# Nanobody side-chain swaps against a deazaflavin-dependent oxidoreductase

The target was a nitroreductase family deazaflavin-dependent oxidoreductase from Pseudomonadota.

Target sequence: MIFLLRSPLHGLWSDSLMLITFKGRKSGKNFTTPVRYIQTDGTVRCFTGSENQWWRNLRGGANVVLRIRGKDRPYKAVAIDTNPEEVKKWLAYYLELFPQDAAYHDIKLNKDKAPLEGDLERASHEAIAVVADLPGGSHGDDD

Starting nanobody, numbered sequentially along the chain: EVQLVESGGGVVQPGGSLRLSCVASRITLGSVKVAWYRQTPGNQRDWLATIVTNGGTYYADSVKGRFTVSRDNAKNTVYLQMNSLRPEDTALYYCRDLDSGYWGQGTLVTVSS

Here is the predicted structure of the unmutated complex.
């Protein structure tokens, strides 16, 4: 996945995938992981399960590089781990765009391809939203 | 070697109350998001309540107003106070450290007349 997103063939993969590169807390080394994202008003959001380790490097905010549509740009990213209602809102919007990812969050869809409410509620507590903004457009979460 | 241990389960009549405890070793529960779940045979674990690190609490609609999650940092313990218990609350109850993904072993609650 990663090498395909960095190659001349990156256009053969979904335009909805990005690479996020961040510095590891303990090692100081750069790590890169592919994730599906949504972007609204310049803000990039992606989701991961709380049991994955990588989001911890973004707790309290961190500088990251996002590779989106073949271009690397610096962002400031923060993991949202204290506001499940914010996670629920954006996860619901994400699943309207990418219902195929519902299974990743253990969410069943109804006949209209909408998340079952109980599954969405549960998933909003188990998922971490990563929110990234360009530097100089500071992102102020009040929580 | 994170260990979470639930306790306080038992048999209770409808309308009764129980308090469940989740005690941790090798992690500080006040520094992580903790949630309570329950499971009946053949079903997925259902989320019930979450306490986040800033003290905020959240509840599933099925238990809102009857269950209360709280934390005692001095005892490194998270509680689930369950009031007005109903037969449909019969289940195996689990706590989970949502930051690590680790589960406790579960404690059984049976609500029957």
């Amino acid at each position: 996945m990663i090498f395909l997103l960095r190659s001349p063939l990156h256009g053969l993969w979904s335009d909805s995938l990005m690479l996020i590169t961040f510095k590891g807390r303990k090692s100081g080394k750069n790590f890169t992981t592919p994730v599906r994202y949504i972007q609204t008003d310049g803000t990039v959001r992606c989701f991961t399960g709380s049991e994955n380790q990588w989001w911890r490097n973004l707790r309290g905010g961190a500088n990251v590089v996002l590779r989106i549509r073949g271009k690397d740009r610096p962002y400031k990213a923060v993991a949202i781990d204290t506001n499940p209602e914010e996670v629920k809102k954006w996860l619901a919007y994400y699943l309207e765009l990418f219902p195929q990812d519902a299974a990743y969050h253990d969410i069943k869809l109804n006949k209209d391809k909408a998340p079952l409410e109980g599954d969405l509620e549960r998933a909003s507590h188990e998922a971490i939203a990563v929110v990234a903004d360009l530097p100089g457009g500071s992102h102020g979460d009040d929580d | 070697e994170v260990q979470l241990v639930e306790s306080g389960g038992g048999v209770v009549q409808p309308g009764g109350s129980l308090r469940l405890s989740c005690v941790a070793s090798r992690i500080t529960l006040g520094s992580v998001k903790v949630a309570w779940y329950r499971q009946t045979p053949g079903n997925q674990r259902d989320w019930l309540a979450t306490i986040v690190t800033n003290g905020g609490t959240y509840y599933a609609d099925s238990v809102k107003g009857r269950f209360t999650v709280s934390r005692d940092n001095a005892k490194n313990t998270v509680y689930l106070q369950m009031n007005s218990l109903r037969p449909e609350d019969t289940a195996l109850y689990y706590c989970r450290d949502l930051d690590s993904g680790y589960w406790g072993q579960g404690t059984l609650v049976t609500v029957s007349s």

All structures, and all judgments of whether a change strengthened, weakened or preserved binding, were computed rather than measured.

## CDR3 and CDR2 around target residues 50–59 and 81–84

The first mutant carried D99Y in the nanobody's CDR3. Asp99 had rested against target Trp55, formed a backbone hydrogen bond with Arg56 and made a salt bridge with Arg59, but it also lay near the like charge of Asp81. The mutant was predicted to bind far better than the starting design and became the current lead. Tyr99 kept the Trp55 and Arg56 contacts, packed against Arg59 and hydrogen-bonded to Asp81, while nanobody Lys33 gained a hydrogen bond to the Asp81 backbone. Replacing a repulsion with a hydrogen bond, and adding a ring to pack with, probably outweighed the lost salt bridge.

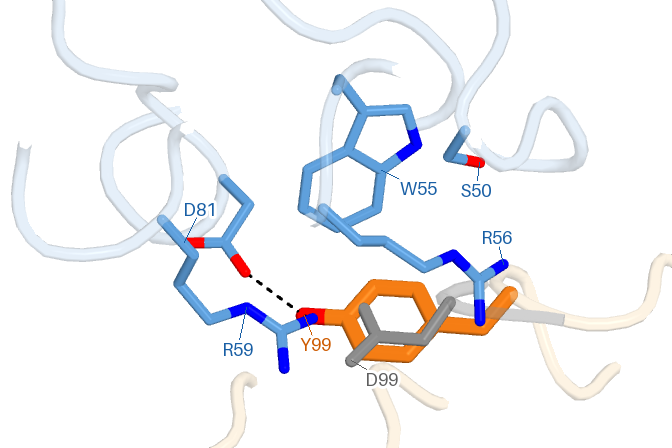
D99Y is shown with target Ser50, Trp55, Arg56, Arg59 and Asp81, with the old side chain in gray, the new one in orange and target residues in blue. Throughout, dashed lines are the polar contacts of just the one model drawn; only those that persist from model to model count as bonds in the text.

Y58Q altered a CDR2 tyrosine that lay against target Pro84 and His125 and hydrogen-bonded to the backbone of Thr82. This mutant scored far below the current lead. No reliable binding pose emerged, so its contacts could not be assigned. Glutamine can form hydrogen bonds, but it lacks the flat ring that likely suited the proline and histidine surfaces.

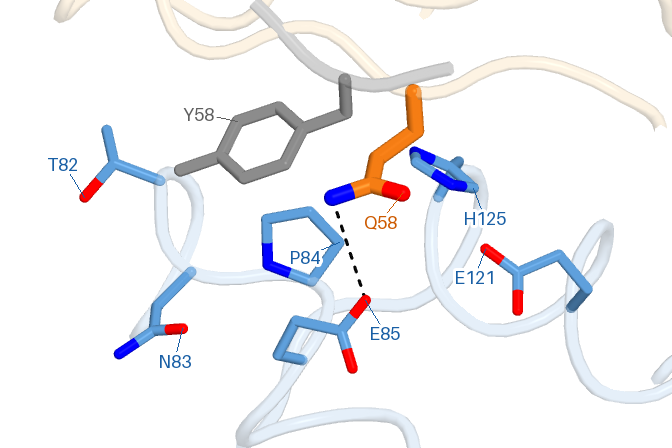
Y58Q is shown with target Thr82, Asn83, Pro84, Glu85, Glu121 and His125.

N54Q lengthened a CDR2 asparagine that packed against target Thr82. The swap was expected to reduce affinity sharply. Gln54 only grazed Thr82, and nanobody Tyr58 lost its hydrogen bond to that residue's backbone. Because the amide group was unchanged, the extra methylene may have spoiled a close fit against this target loop.

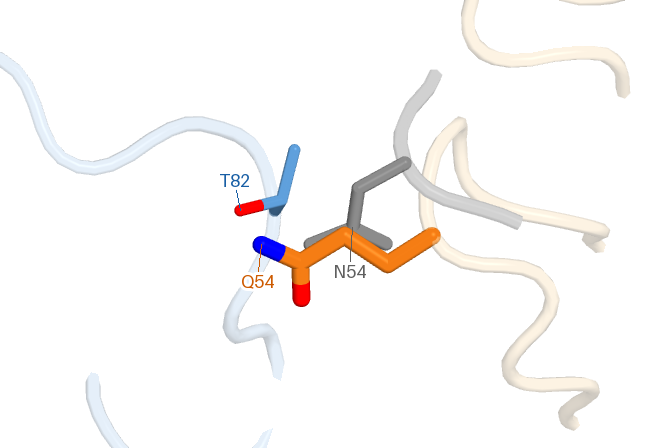
N54Q is shown with target Thr82.

Y99R replaced the tyrosine that contacted target Trp55, Arg56, Arg59 and Asp81. The resulting nanobody was expected to be a much weaker binder than the current lead, and it could not be placed on the target with confidence. An arginine might in principle pair with Asp81, but here it probably brought an unwelcome positive charge near Arg56 and Arg59 while giving up the ring.

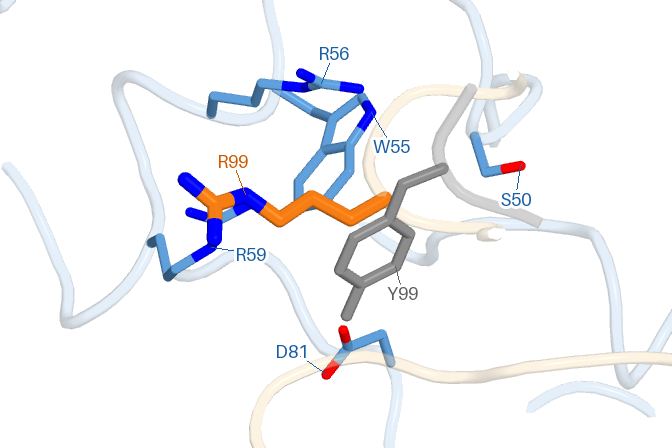
Y99R is shown with target Ser50, Trp55, Arg56, Arg59 and Asp81.

L98M changed the neighboring CDR3 residue, whose backbone hydrogen-bonded to target Ser50. Binding was predicted to be far worse. Met98 kept that bond and added packing against target Glu126, but nanobody Lys33 lost its bond to the Asp81 backbone. The branched, less flexible leucine may have held the loop in a better position, although the contacts did not fully explain so large a drop.

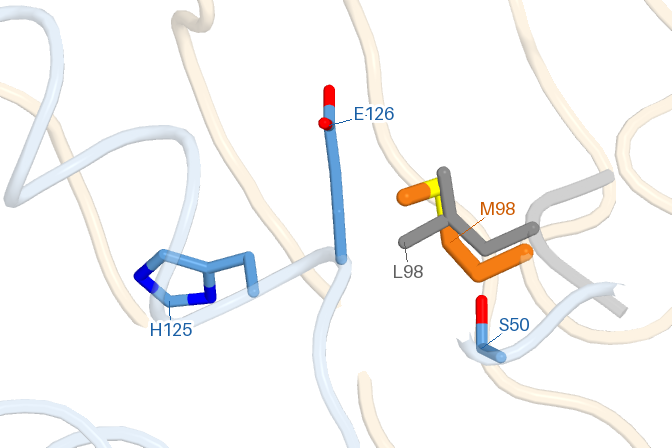
L98M is shown with target Ser50, His125 and Glu126.

V52L enlarged a CDR2 valine that packed against target Thr82. The mutant scored below the current lead. Leu52 reached target Pro84 as well as Thr82, and nanobody Leu98 gained contact with Glu126. However, the hydrogen bonds from nanobody Lys33 to Asp81, Thr50 to His125 and Tyr58 to Thr82 all disappeared. The added bulk seemed to disturb nearby polar contacts without supplying one of its own.

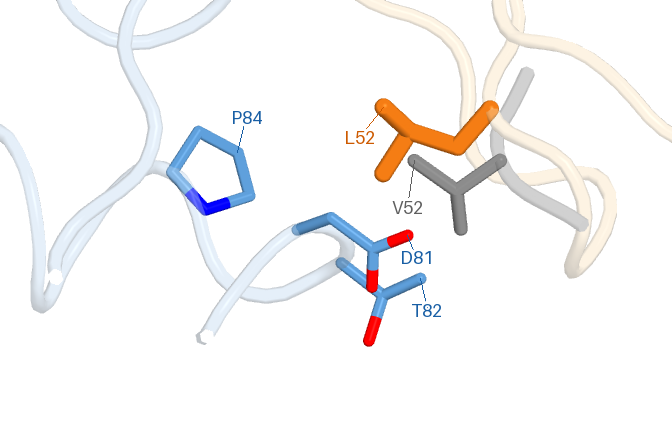
V52L is shown with target Asp81, Thr82 and Pro84.

## CDR3 position 99 and the CDR2 loop

One mutant combined T53D with Y99F. In CDR2, Thr53 had made only marginal contact with target Thr82, whereas Tyr99 packed against Trp55 and Arg59 and bonded to Arg56 and Asp81. Together the swaps were expected to reduce affinity greatly, and the model gave no dependable pose. Phenylalanine lacks the hydroxyl needed to bond to Asp81, and Asp53 may have added negative charge near the same acidic loop. Neither swap was tested alone, so the blame could not be divided.

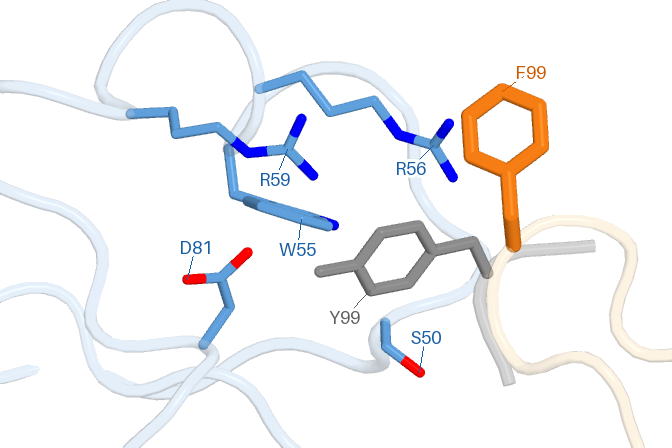
Y99F is shown with target Ser50, Trp55, Arg56, Arg59 and Asp81, with the mutant laid onto the earlier design's pose.

N54D was paired with Y99N, changing both the asparagine against target Thr82 and the tyrosine between Trp55, Arg59 and Asp81. This pair was predicted to bind far worse than the current lead. Its placement on the target was uncertain. Asn99 offered less reach and packing surface than tyrosine, and Asp54 introduced a charge beside the Asp81–Thr82 loop. Either or both could have been responsible.

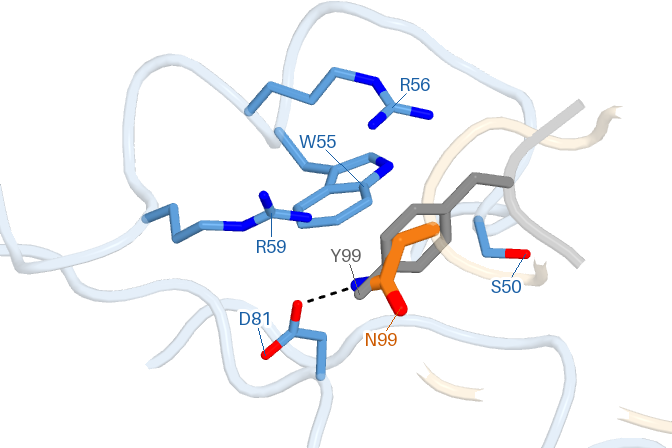
Y99N is shown with target Ser50, Trp55, Arg56, Arg59 and Asp81.

Y99Q, made alone, put a neutral amide in place of the ring that packed against target Trp55 and Arg59 and bonded to Asp81. It scored far below the current lead, again without a trustworthy pose. Taken with Y99R, this suggested that the ability to donate a hydrogen bond was insufficient. The site appeared to favor a rigid aromatic surface that also presented a donor to Asp81.

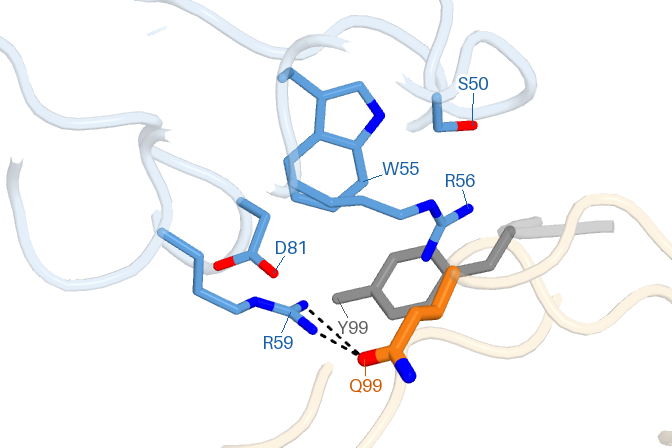
Y99Q is shown with target Ser50, Trp55, Arg56, Arg59 and Asp81.

V52Y and G56S were introduced together in CDR2, where Val52 packed against target Thr82 and Gly56 had no persistent target contact. The mutant was expected to be a stronger binder, and it became the current lead, carrying both swaps forward along with D99Y. Tyr52 spread across target Asp81, Thr82, Pro84 and His125 and hydrogen-bonded to His125, while Ser56 also lacked any lasting contact.

The hydrogen bonds lost with V52L were lost here too, but tyrosine supplied broader packing and a bond of its own, which may have compensated. The contacts therefore pointed to Tyr52, although an effect of Ser56 on loop shape could not be excluded.

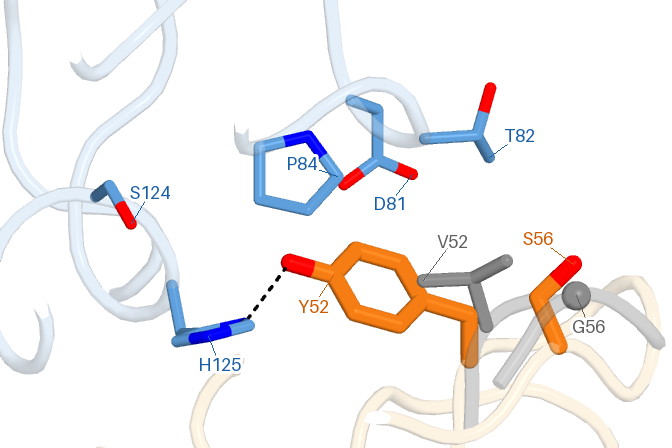
V52Y and G56S are shown with target Asp81, Thr82, Pro84, Ser124 and His125.

## The CDR3 edge and CDR2 position 52

S100L placed a hydrophobic side chain at a CDR3 position where serine only brushed target Glu51. The mutant was predicted to bind worse than the current lead. Leu100 made only glancing contact with target Glu51 and Arg56. Nanobody Arg96 gained a salt bridge with Glu51, but Tyr99 lost its hydrogen bond to Asp81 and Tyr52 no longer packed against that residue. Leucine apparently gained little on this charged surface and may have shifted its neighbors.

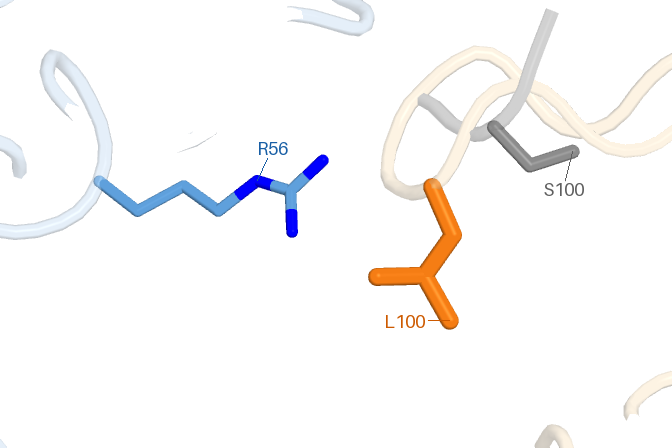
S100L is shown with target Arg56.

S100M replaced the same serine, with its faint contact to target Glu51, by a longer and more flexible residue. This swap was expected to reduce affinity. Met100 packed against target Arg56 and no other contacts were lost, so the contacts alone did not account for the result. Both swaps at this position were consistent with a partly exposed site that preferred a small polar residue.

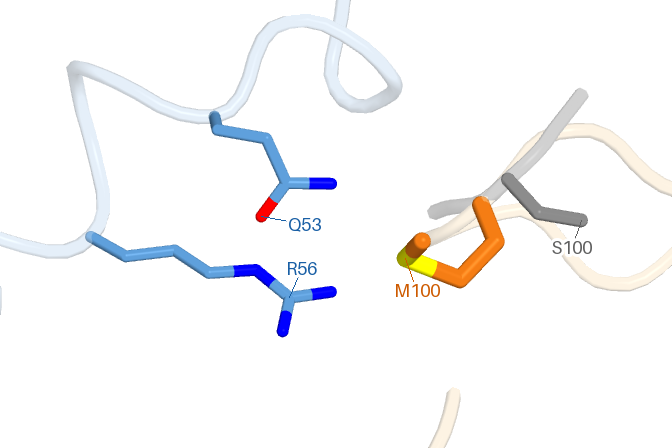
S100M is shown with target Gln53 and Arg56.

Y52T removed the ring that covered target Asp81, Thr82, Pro84 and His125 and bonded to His125. The mutant was expected to be a weaker binder than the current lead. Thr52 packed only against Thr82, although nanobody Lys33 and Thr50 recovered their hydrogen bonds to Asp81 and His125, respectively. Since Ser56 was still present, the comparison showed that the tyrosine itself mattered in this lead. Threonine's hydroxyl was probably on too short a side chain to substitute.

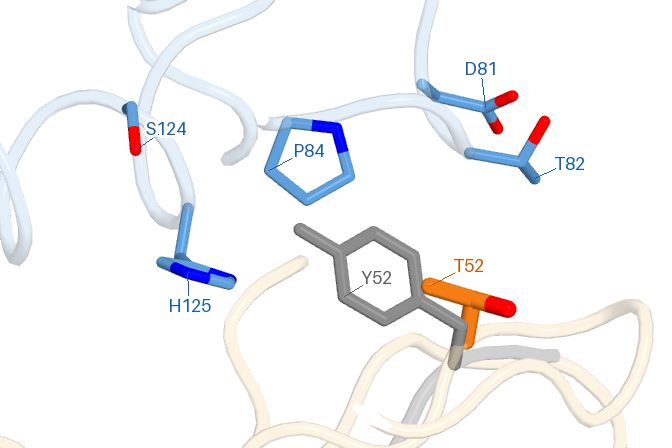
Y52T is shown with target Asp81, Thr82, Pro84, Ser124 and His125.

G101S added a small side chain to a CDR3 glycine that scarcely contacted target Glu51. The swap was expected to enhance affinity and was kept in the current lead. Ser101 remained just as peripheral. Nanobody Lys33 regained its bond to the Asp81 backbone, while Tyr52 lost its packing against Asp81 and Arg96 lost its salt bridge with Glu126. These mixed changes offered no clear explanation, though serine may have steadied the loop by restricting its backbone.

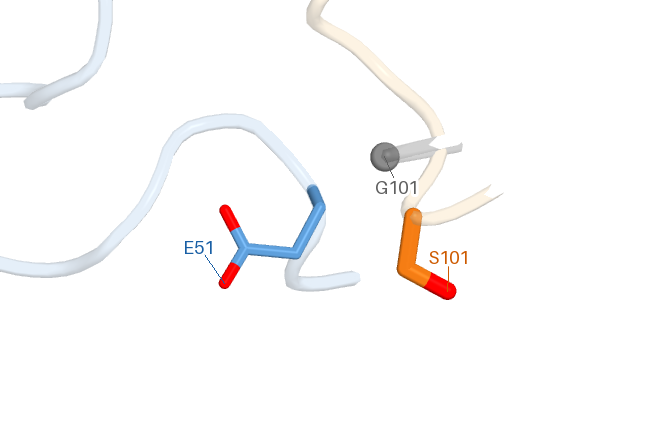
G101S is shown with target Glu51.

Y52K exchanged the tyrosine, which now packed against target Thr82, Pro84 and His125 and bonded to His125, for a flexible, charged residue. The mutant scored far below the current lead and yielded no convincing pose. Lysine probably could not reproduce the ring's packing, and partly burying its charge near nanobody Lys33 may have been an added cost.

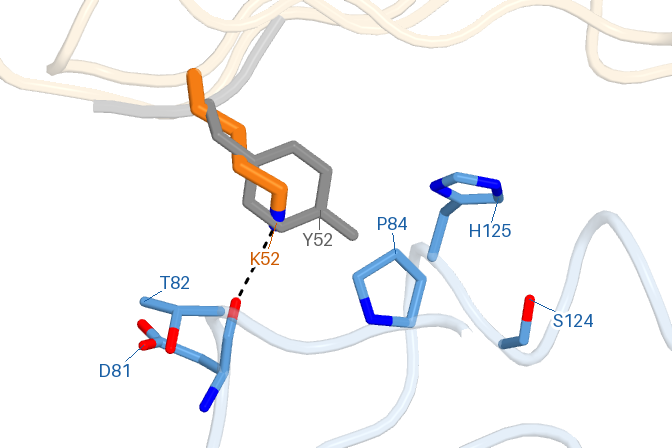
Y52K is shown with target Asp81, Thr82, Pro84, Ser124 and His125.

## The resulting interface

The best design overall carried V52Y, G56S, D99Y and G101S. It had a confidently modelled interface and was predicted to bind far better than the starting nanobody.

Final sequence: EVQLVESGGGVVQPGGSLRLSCVASRITLGSVKVAWYRQTPGNQRDWLATIYTNGSTYYADSVKGRFTVSRDNAKNTVYLQMNSLRPEDTALYYCRDLYSSYWGQGTLVTVSS

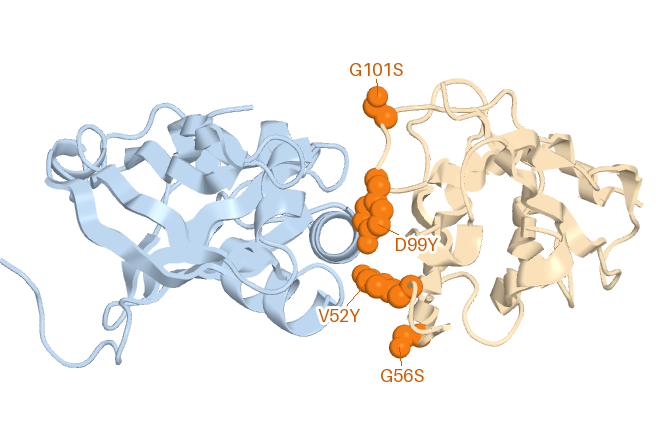
The final complex is shown with the target in pale blue, the nanobody in pale orange and the side chains that differ from the start as orange spheres.

The predictions favored tyrosines at nanobody positions 52, 58 and 99. In the final model, Tyr99 packed against target Ser50 and Trp55, kept the backbone bond with Arg56 and hydrogen-bonded to Asp81. Tyr52 and Tyr58 both covered target Pro84 and His125, with Tyr52 also contacting Thr82 and bonding to His125.

Target His125 was a hub, also contacted by nanobody Lys33, Trp47, Thr50 and Leu98. Leu98 tied CDR3 to target Ser50 and Glu51 through backbone hydrogen bonds, and Lys33 bonded to the Asp81 backbone. From the framework, Trp47 lay against target Glu121 and Arg122, and Tyr37 bonded to Glu126. Positions 33, 37, 47 and 50 were not varied, so their preferences remained untested.

Around this core, the predictions favored asparagine over glutamine at nanobody position 54, leucine over methionine at 98, and serine at 100 and 101. They argued against a charged residue at 99, lysine at 52, loss of any of the three tyrosine rings, and large hydrophobic side chains at 100. Added bulk was favored where it brought both packing and a hydrogen bond to the target.